Interviewer: The target is an FGGY carbohydrate kinase C-terminal domain-containing protein from the Terrabacteria group.

Target sequence: MPRQIQQYCQQTGQAIPRTEGEIFRCIAESLALRYRFVLEHIEDLVLKRFSGLHIVGGGSQNTLLCQYTANALGRAVWAGPVEATAIGNLLVQYISLGYLENLQQARYLVRQSFPIHTYQPYQVSQWDDAYTRFLQVIQA

Starting minibinder: DDDDAGLTVLVAVDDDNTLYAAAVNDDDEDVDISEYPVSRFPPTEHPIEDAEIIGMLFAQGVKSGGLKEKLKLIKKFFKNQ

A model of the two together, with the target as the first chain:
Amino acid sequence: MPRQIQQYCQQTGQAIPRTEGEIFRCIAESLALRYRFVLEHIEDLVLKRFSGLHIVGGGSQNTLLCQYTANALGRAVWAGPVEATAIGNLLVQYISLGYLENLQQARYLVRQSFPIHTYQPYQVSQWDDAYTRFLQVIQA
Amino acid sequence: DDDDAGLTVLVAVDDDNTLYAAAVNDDDEDVDISEYPVSRFPPTEHPIEDAEIIGMLFAQGVKSGGLKEKLKLIKKFFKNQ
Repeated sequence: MPRQIQQYCQQTGQAIPRTEGEIFRCIAESLALRYRFVLEHIEDLVLKRFSGLHIVGGGSQNTLLCQYTANALGRAVWAGPVEATAIGNLLVQYISLGYLENLQQARYLVRQSFPIHTYQPYQVSQWDDAYTRFLQVIQA
Repeated sequence: DDDDAGLTVLVAVDDDNTLYAAAVNDDDEDVDISEYPVSRFPPTEHPIEDAEIIGMLFAQGVKSGGLKEKLKLIKKFFKNQ
């Protein structure tokens, strides 16, 4: 069992995971709380409140992480395609070649090609408590 | 895993449908948001589709380099809304 995961769980007051499934869950929990930390930092910088979050790239593949992020934020999360870098490169080439001339054409392509998965928050008060413990760990 | 690139793009939506993009490294390295300034985009009537488009273009720019040039392309698109 990787030492970094065990050390993190000890630092956050979580039980030390014993199975691969428990390790995966612990990782997803800590990432979700980290995304909340990043998001609230951005809110403070721009002096706005965010109503929702779109996740694209590596994290969007992890359905548990996406659900945990919605719970941690208390807000809806939309998950885009995992192959974000490859699709992004294709979009840049289409724009450069003139196949996509405007944003409405890009919206049409995306809506027809890539499903978006929606995650609604639940157990928000339990996740607020977890976030408080998370903040104590990273401030130590 | 190789399928988890360790790069996640967060595109937040505020109550005015303004979009904000930032990249987060999921690995153990510190994420310094100041190195990748939060990019703001004009309000949109299609925040879900536009967030997905922004996210994919932003991710490509971060991975391949040249994010500043990719942002010019993205913002040109949003000016033609």

How does the binder sit?

Designer: Its first strand pairs with the target's backbone from Ser51 to Gly58, while its helices cover target residues including Leu91, Leu103 and Arg107. All structures and outcomes here are computed, not measured, and may not reflect real binding.

Interviewer: Binder Phe77, in the second helix, touches target Ile95, Leu100, Asn102, Leu103 and Ala106. Is binding worse or better with Phe77 to Leu?

Designer: Neither, by prediction. Leucine loses Leu100 and Ala106 but apparently covers enough of this greasy patch.

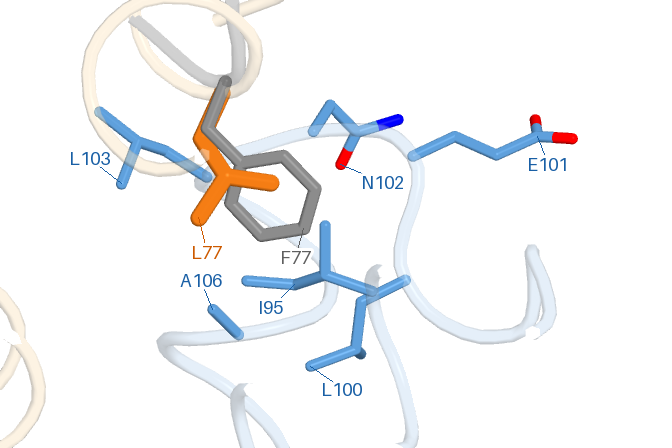
Phe77 to Leu near Ile95 and Leu103, with the old side chain gray, the new orange and target residues blue. These views use one predicted model apiece and draw its polar contacts as dashes; the text counts only contacts that most of the models share.

Interviewer: Strand residues Leu7 and Val11 pair with target Gly58 and His54; loop residue Glu29 grazes target Arg34. Do Leu7 to Phe, Val11 to Gln and Glu29 to His together sacrifice strength?

Designer: Yes, predicted strength falls sharply. No reliable pose emerges, and no single substitution can be blamed.

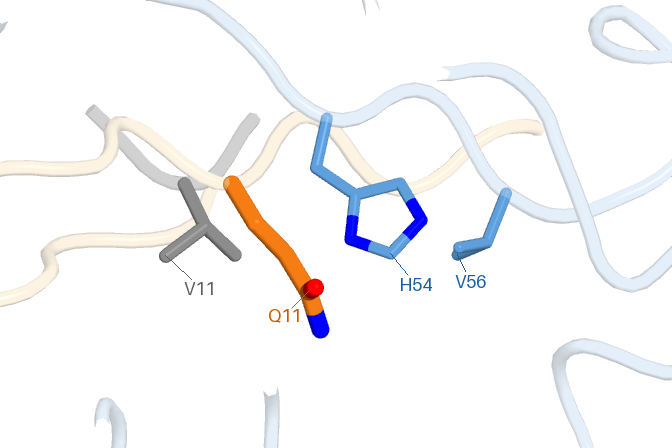
Val11 to Gln near target His54 and Val56.

Interviewer: First-helix Gln60 touches target Gly88 and hydrogen-bonds to Asn89. Does Gln60 to His beat the running best?

Designer: No, they're predicted to be on par. Histidine keeps both neighbours and adds Val92, perhaps offsetting the lost hydrogen bond.

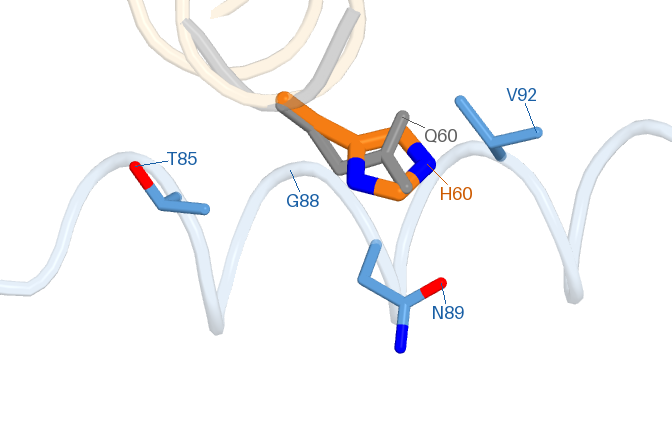
Gln60 to His near target Gly88, Asn89 and Val92.

Interviewer: Strand residue Val13 pairs with target Ser51 and Gly52, loop residue Ile33 touches target His41, and first-helix Glu52 meets target His54, Pro81, Val110 and Ile116. Worse or better with Val13 to Lys, Ile33 to Leu and Glu52 to Lys?

Designer: Predicted binding is better, making this the running best. Lys13 adds a hydrogen bond to Ser51, while Leu33 only brushes the target. Lys52 bonds to the backbone of Val110, Ser113 and Phe114, whose carbonyls plausibly suit its positive charge. The credit can't be divided from this mutant.

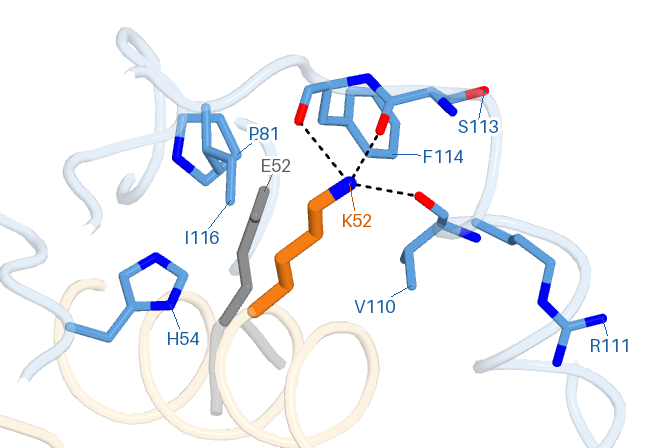
Glu52 to Lys near target Val110, Ser113 and Phe114.

Interviewer: Loop residue Ala5 has no lasting target contact. Does Ala5 to Glu cost strength?

Designer: No, modelled strength is preserved. Glutamate finds no partner either.

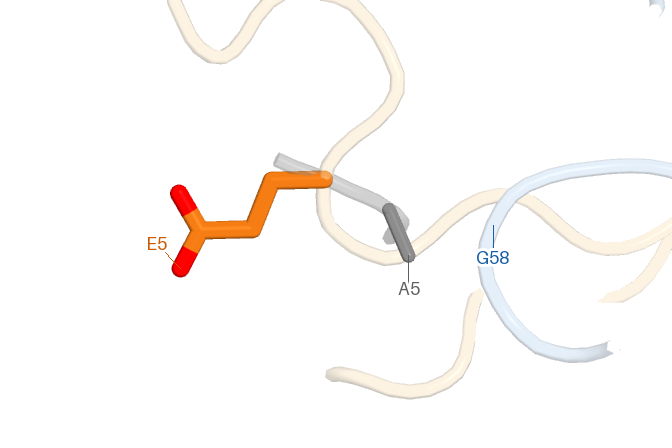
Ala5 to Glu near target Gly58.

Interviewer: Binder Val38, in a loop, rests on target Ile42. Does Val38 to Phe make a better binder?

Designer: Yes, by prediction, and it becomes the running best. The ring also reaches hydrophobic Leu45 and Val46, and binder Asp4 gains bonds to the target's Ala84 and Thr85 backbone. Whether either explains the gain is uncertain.

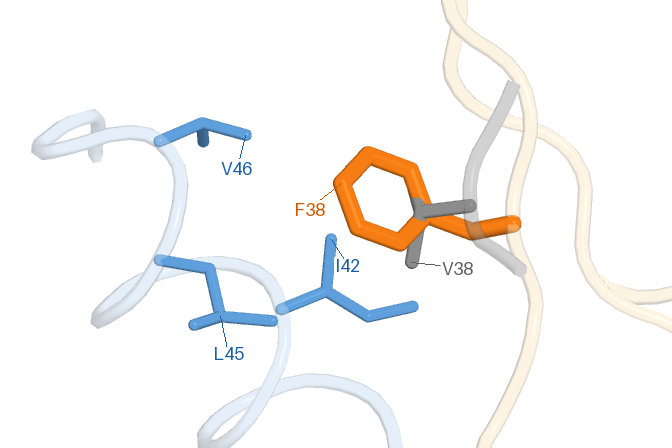
Val38 to Phe near target Ile42, Leu45 and Val46.

Interviewer: Loop residue Asp2 has no steady contact, second-strand Ala22 grazes target Ile42, and loop residue Tyr36 touches target Val38. Worse or better with Asp2 to Leu, Ala22 to Pro and Tyr36 to Gln?

Designer: Far worse, in the prediction. None holds a target contact, and binder Thr8 loses target Tyr35. Proline, lacking a backbone NH, may disrupt the strand, though it isn't tested alone.

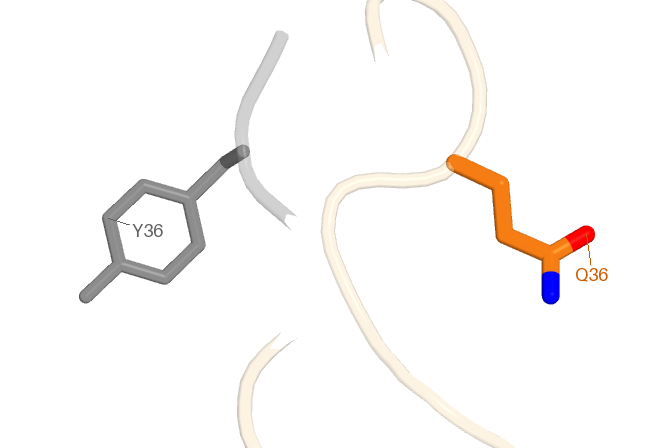
Tyr36 to Gln, with the old binder overlaid on the new pose and no target residue close enough to draw.

Interviewer: First-helix Ile48 lies against target Trp78. Does Ile48 to Glu sacrifice strength?

Designer: Yes, predicted strength drops. Glutamate makes no stable contact, suggesting that Trp78's ring prefers a nonpolar neighbour.

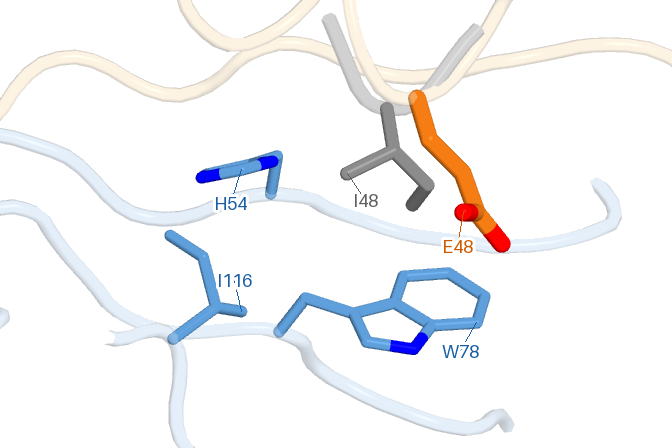
Ile48 to Glu near target His54, Trp78 and Ile116.

Interviewer: Strand residue Ala12 touches target Phe50; in the first helix, Ile48 meets Trp78 and Asp50 salt-bridges to target Arg107. Do Ala12 to Val, Ile48 to Asn and Asp50 to Ile improve on the running best?

Designer: No, the predicted binder is much poorer, without a dependable pose. Crowding the strand, making position 48 polar or removing the salt bridge could each contribute.

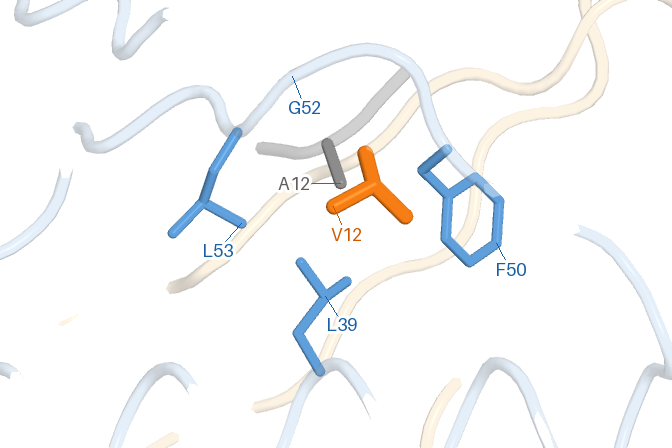
Ala12 to Val near target Leu39, Phe50 and Leu53.

Interviewer: Terminal Asp1 makes no steady contact. Worse or better with Asp1 to Gln?

Designer: Predicted binding is essentially unchanged. Glutamine also stays free of the target.

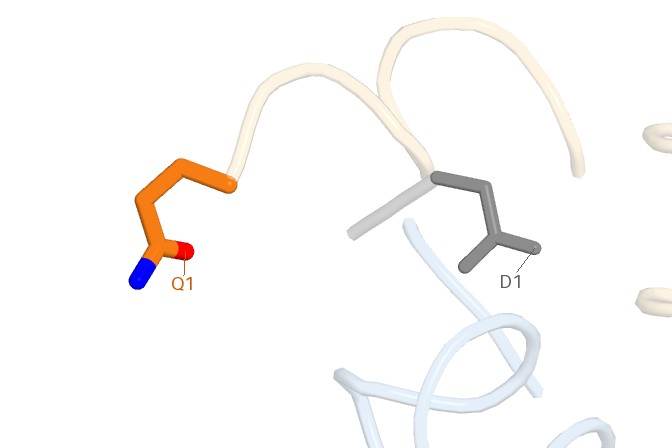
Asp1 to Gln, with the old binder overlaid on the new pose and no target residue within drawing range.

Interviewer: Strand residue Val9 pairs with target Val56, loop residue Val31 touches target Arg34, and first-helix Ala51 meets target His54. Do Val9 to Ile, Val31 to Thr and Ala51 to Val cost strength?

Designer: Yes, modelled strength declines. Ile9 adds packing against Val56, Thr31 only skims Arg34, and Val51 keeps His54. These contacts don't single out a cause.

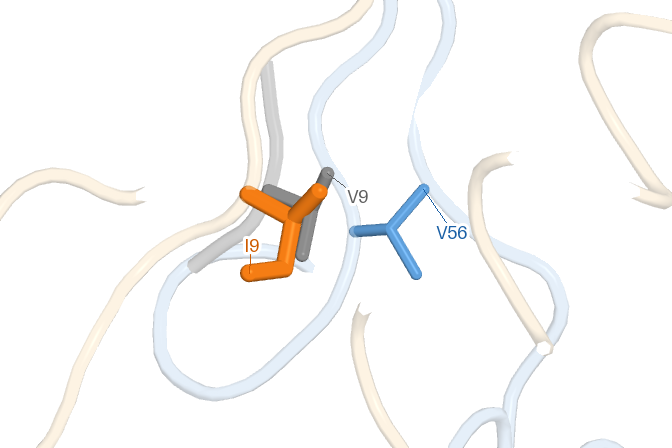
Val9 to Ile near target Val56.

Interviewer: Lys13 pairs with target Ser51 and Gly52, its side chain also bonding to Ser51. Is Lys13 to Ser a better binder?

Designer: No, it's predicted to be poorer. Backbone pairing survives, but the side-chain bond disappears, so lysine's reach probably matters.

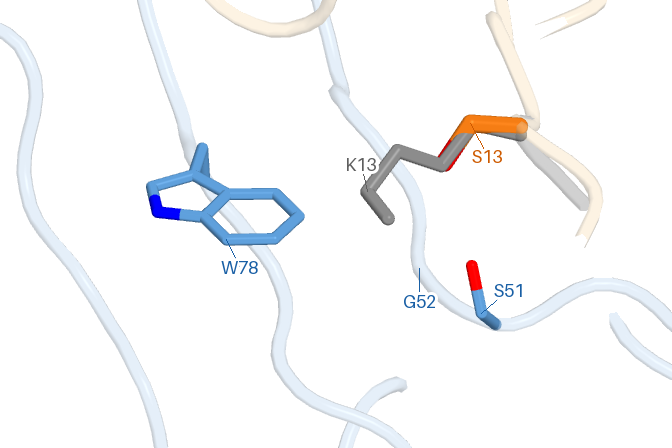
Lys13 to Ser near target Ser51, Gly52 and Trp78.

Interviewer: Asp2, in the opening loop, has no stable partner. Worse or better with Asp2 to Trp?

Designer: Neither, by prediction. Tryptophan finds none either. Binder Asp4 loses its bonds to Ala84 and Thr85, which suggests they are dispensable.

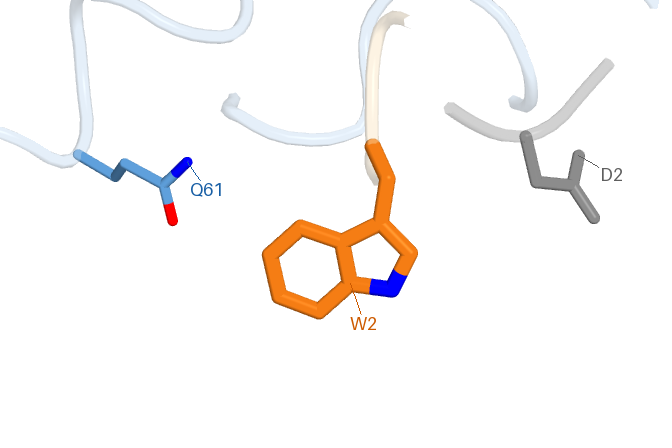
Asp2 to Trp near target Gln61, with the old binder overlaid on the new pose.

Interviewer: Loop residue Asp26 touches target Leu31 and hydrogen-bonds to Tyr35. First-helix Met56 nestles among target Pro81, Ala84, Ile87, Leu91 and Phe114, and Phe77 covers the Ile95 patch. Do Asp26 to Leu, Met56 to Phe and Phe77 to Leu sacrifice strength?

Designer: Yes, the predicted loss is large. Leu26 touches Tyr35 without bonding, Phe56 adds target Val56, and Leu77 keeps only Asn102 and Leu103. Leu77 was tolerated alone earlier, so the lost bond or a crowded pocket seems likelier.

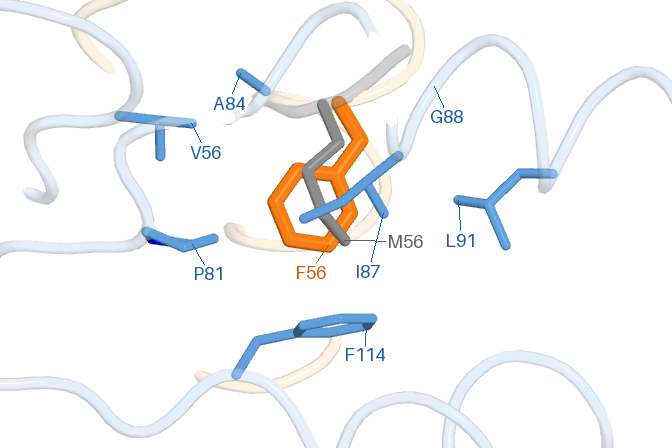
Met56 to Phe near target Val56, Ile87, Leu91 and Phe114.

Interviewer: Phe38 covers target Ile42, Leu45 and Val46. Does Phe38 to Asn beat the running best?

Designer: No, they're level in the prediction. Asparagine hardly reaches Ile42, so ring packing alone doesn't explain phenylalanine's earlier gain.

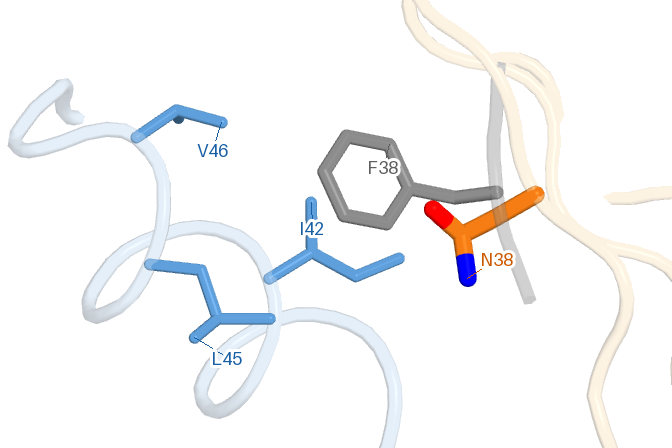
Phe38 to Asn near target Ile42, Leu45 and Val46.

Interviewer: Met56 occupies the target's pocket by Ile87, Leu91 and Phe114. Worse or better with Met56 to Val?

Designer: Neither, as modelled. Valine trades Phe114 for Gly88 and keeps the rest, so a smaller hydrophobic residue apparently suffices.

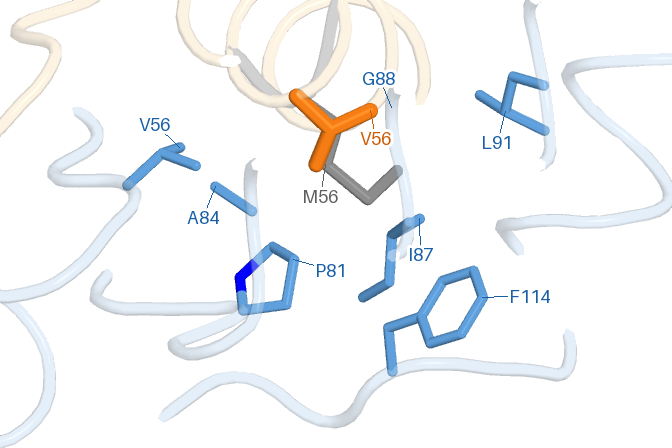
Met56 to Val near target Ile87, Gly88, Leu91 and Phe114.

Interviewer: Which design comes out best overall?

Designer: The one carrying Val13 to Lys, Ile33 to Leu, Glu52 to Lys and Val38 to Phe, predicted to bind better than the start: DDDDAGLTVLVAKDDDNTLYAAAVNDDDEDVDLSEYPFSRFPPTEHPIEDAKIIGMLFAQGVKSGGLKEKLKLIKKFFKNQ

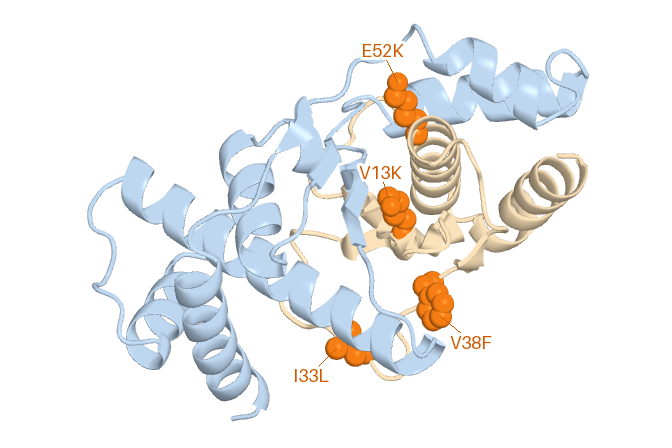
The final complex, with the target pale blue, the binder pale orange and changed side chains as orange spheres.

Interviewer: What does this target want from a binder?

Designer: The predictions favor a strand paired along target Ser51 to Gly58, with binder Lys13 reaching Ser51 and nonpolar Ile48 against Trp78. The best design also offers Lys52 to the target's backbone, Asp50 to Arg107 and Asp26 to Tyr35, though none is tested alone. Binder position 56 accepts methionine or valine, 77 phenylalanine or leucine, and 38 phenylalanine or asparagine; the opening loop is tolerant.

The predictions argue against serine at 13 and glutamate at 48. Less certainly, since these come from combined substitutions, they discourage bulkier first-strand residues, proline in the second strand, phenylalanine at 56 and greasy replacements for Asp26 or Asp50.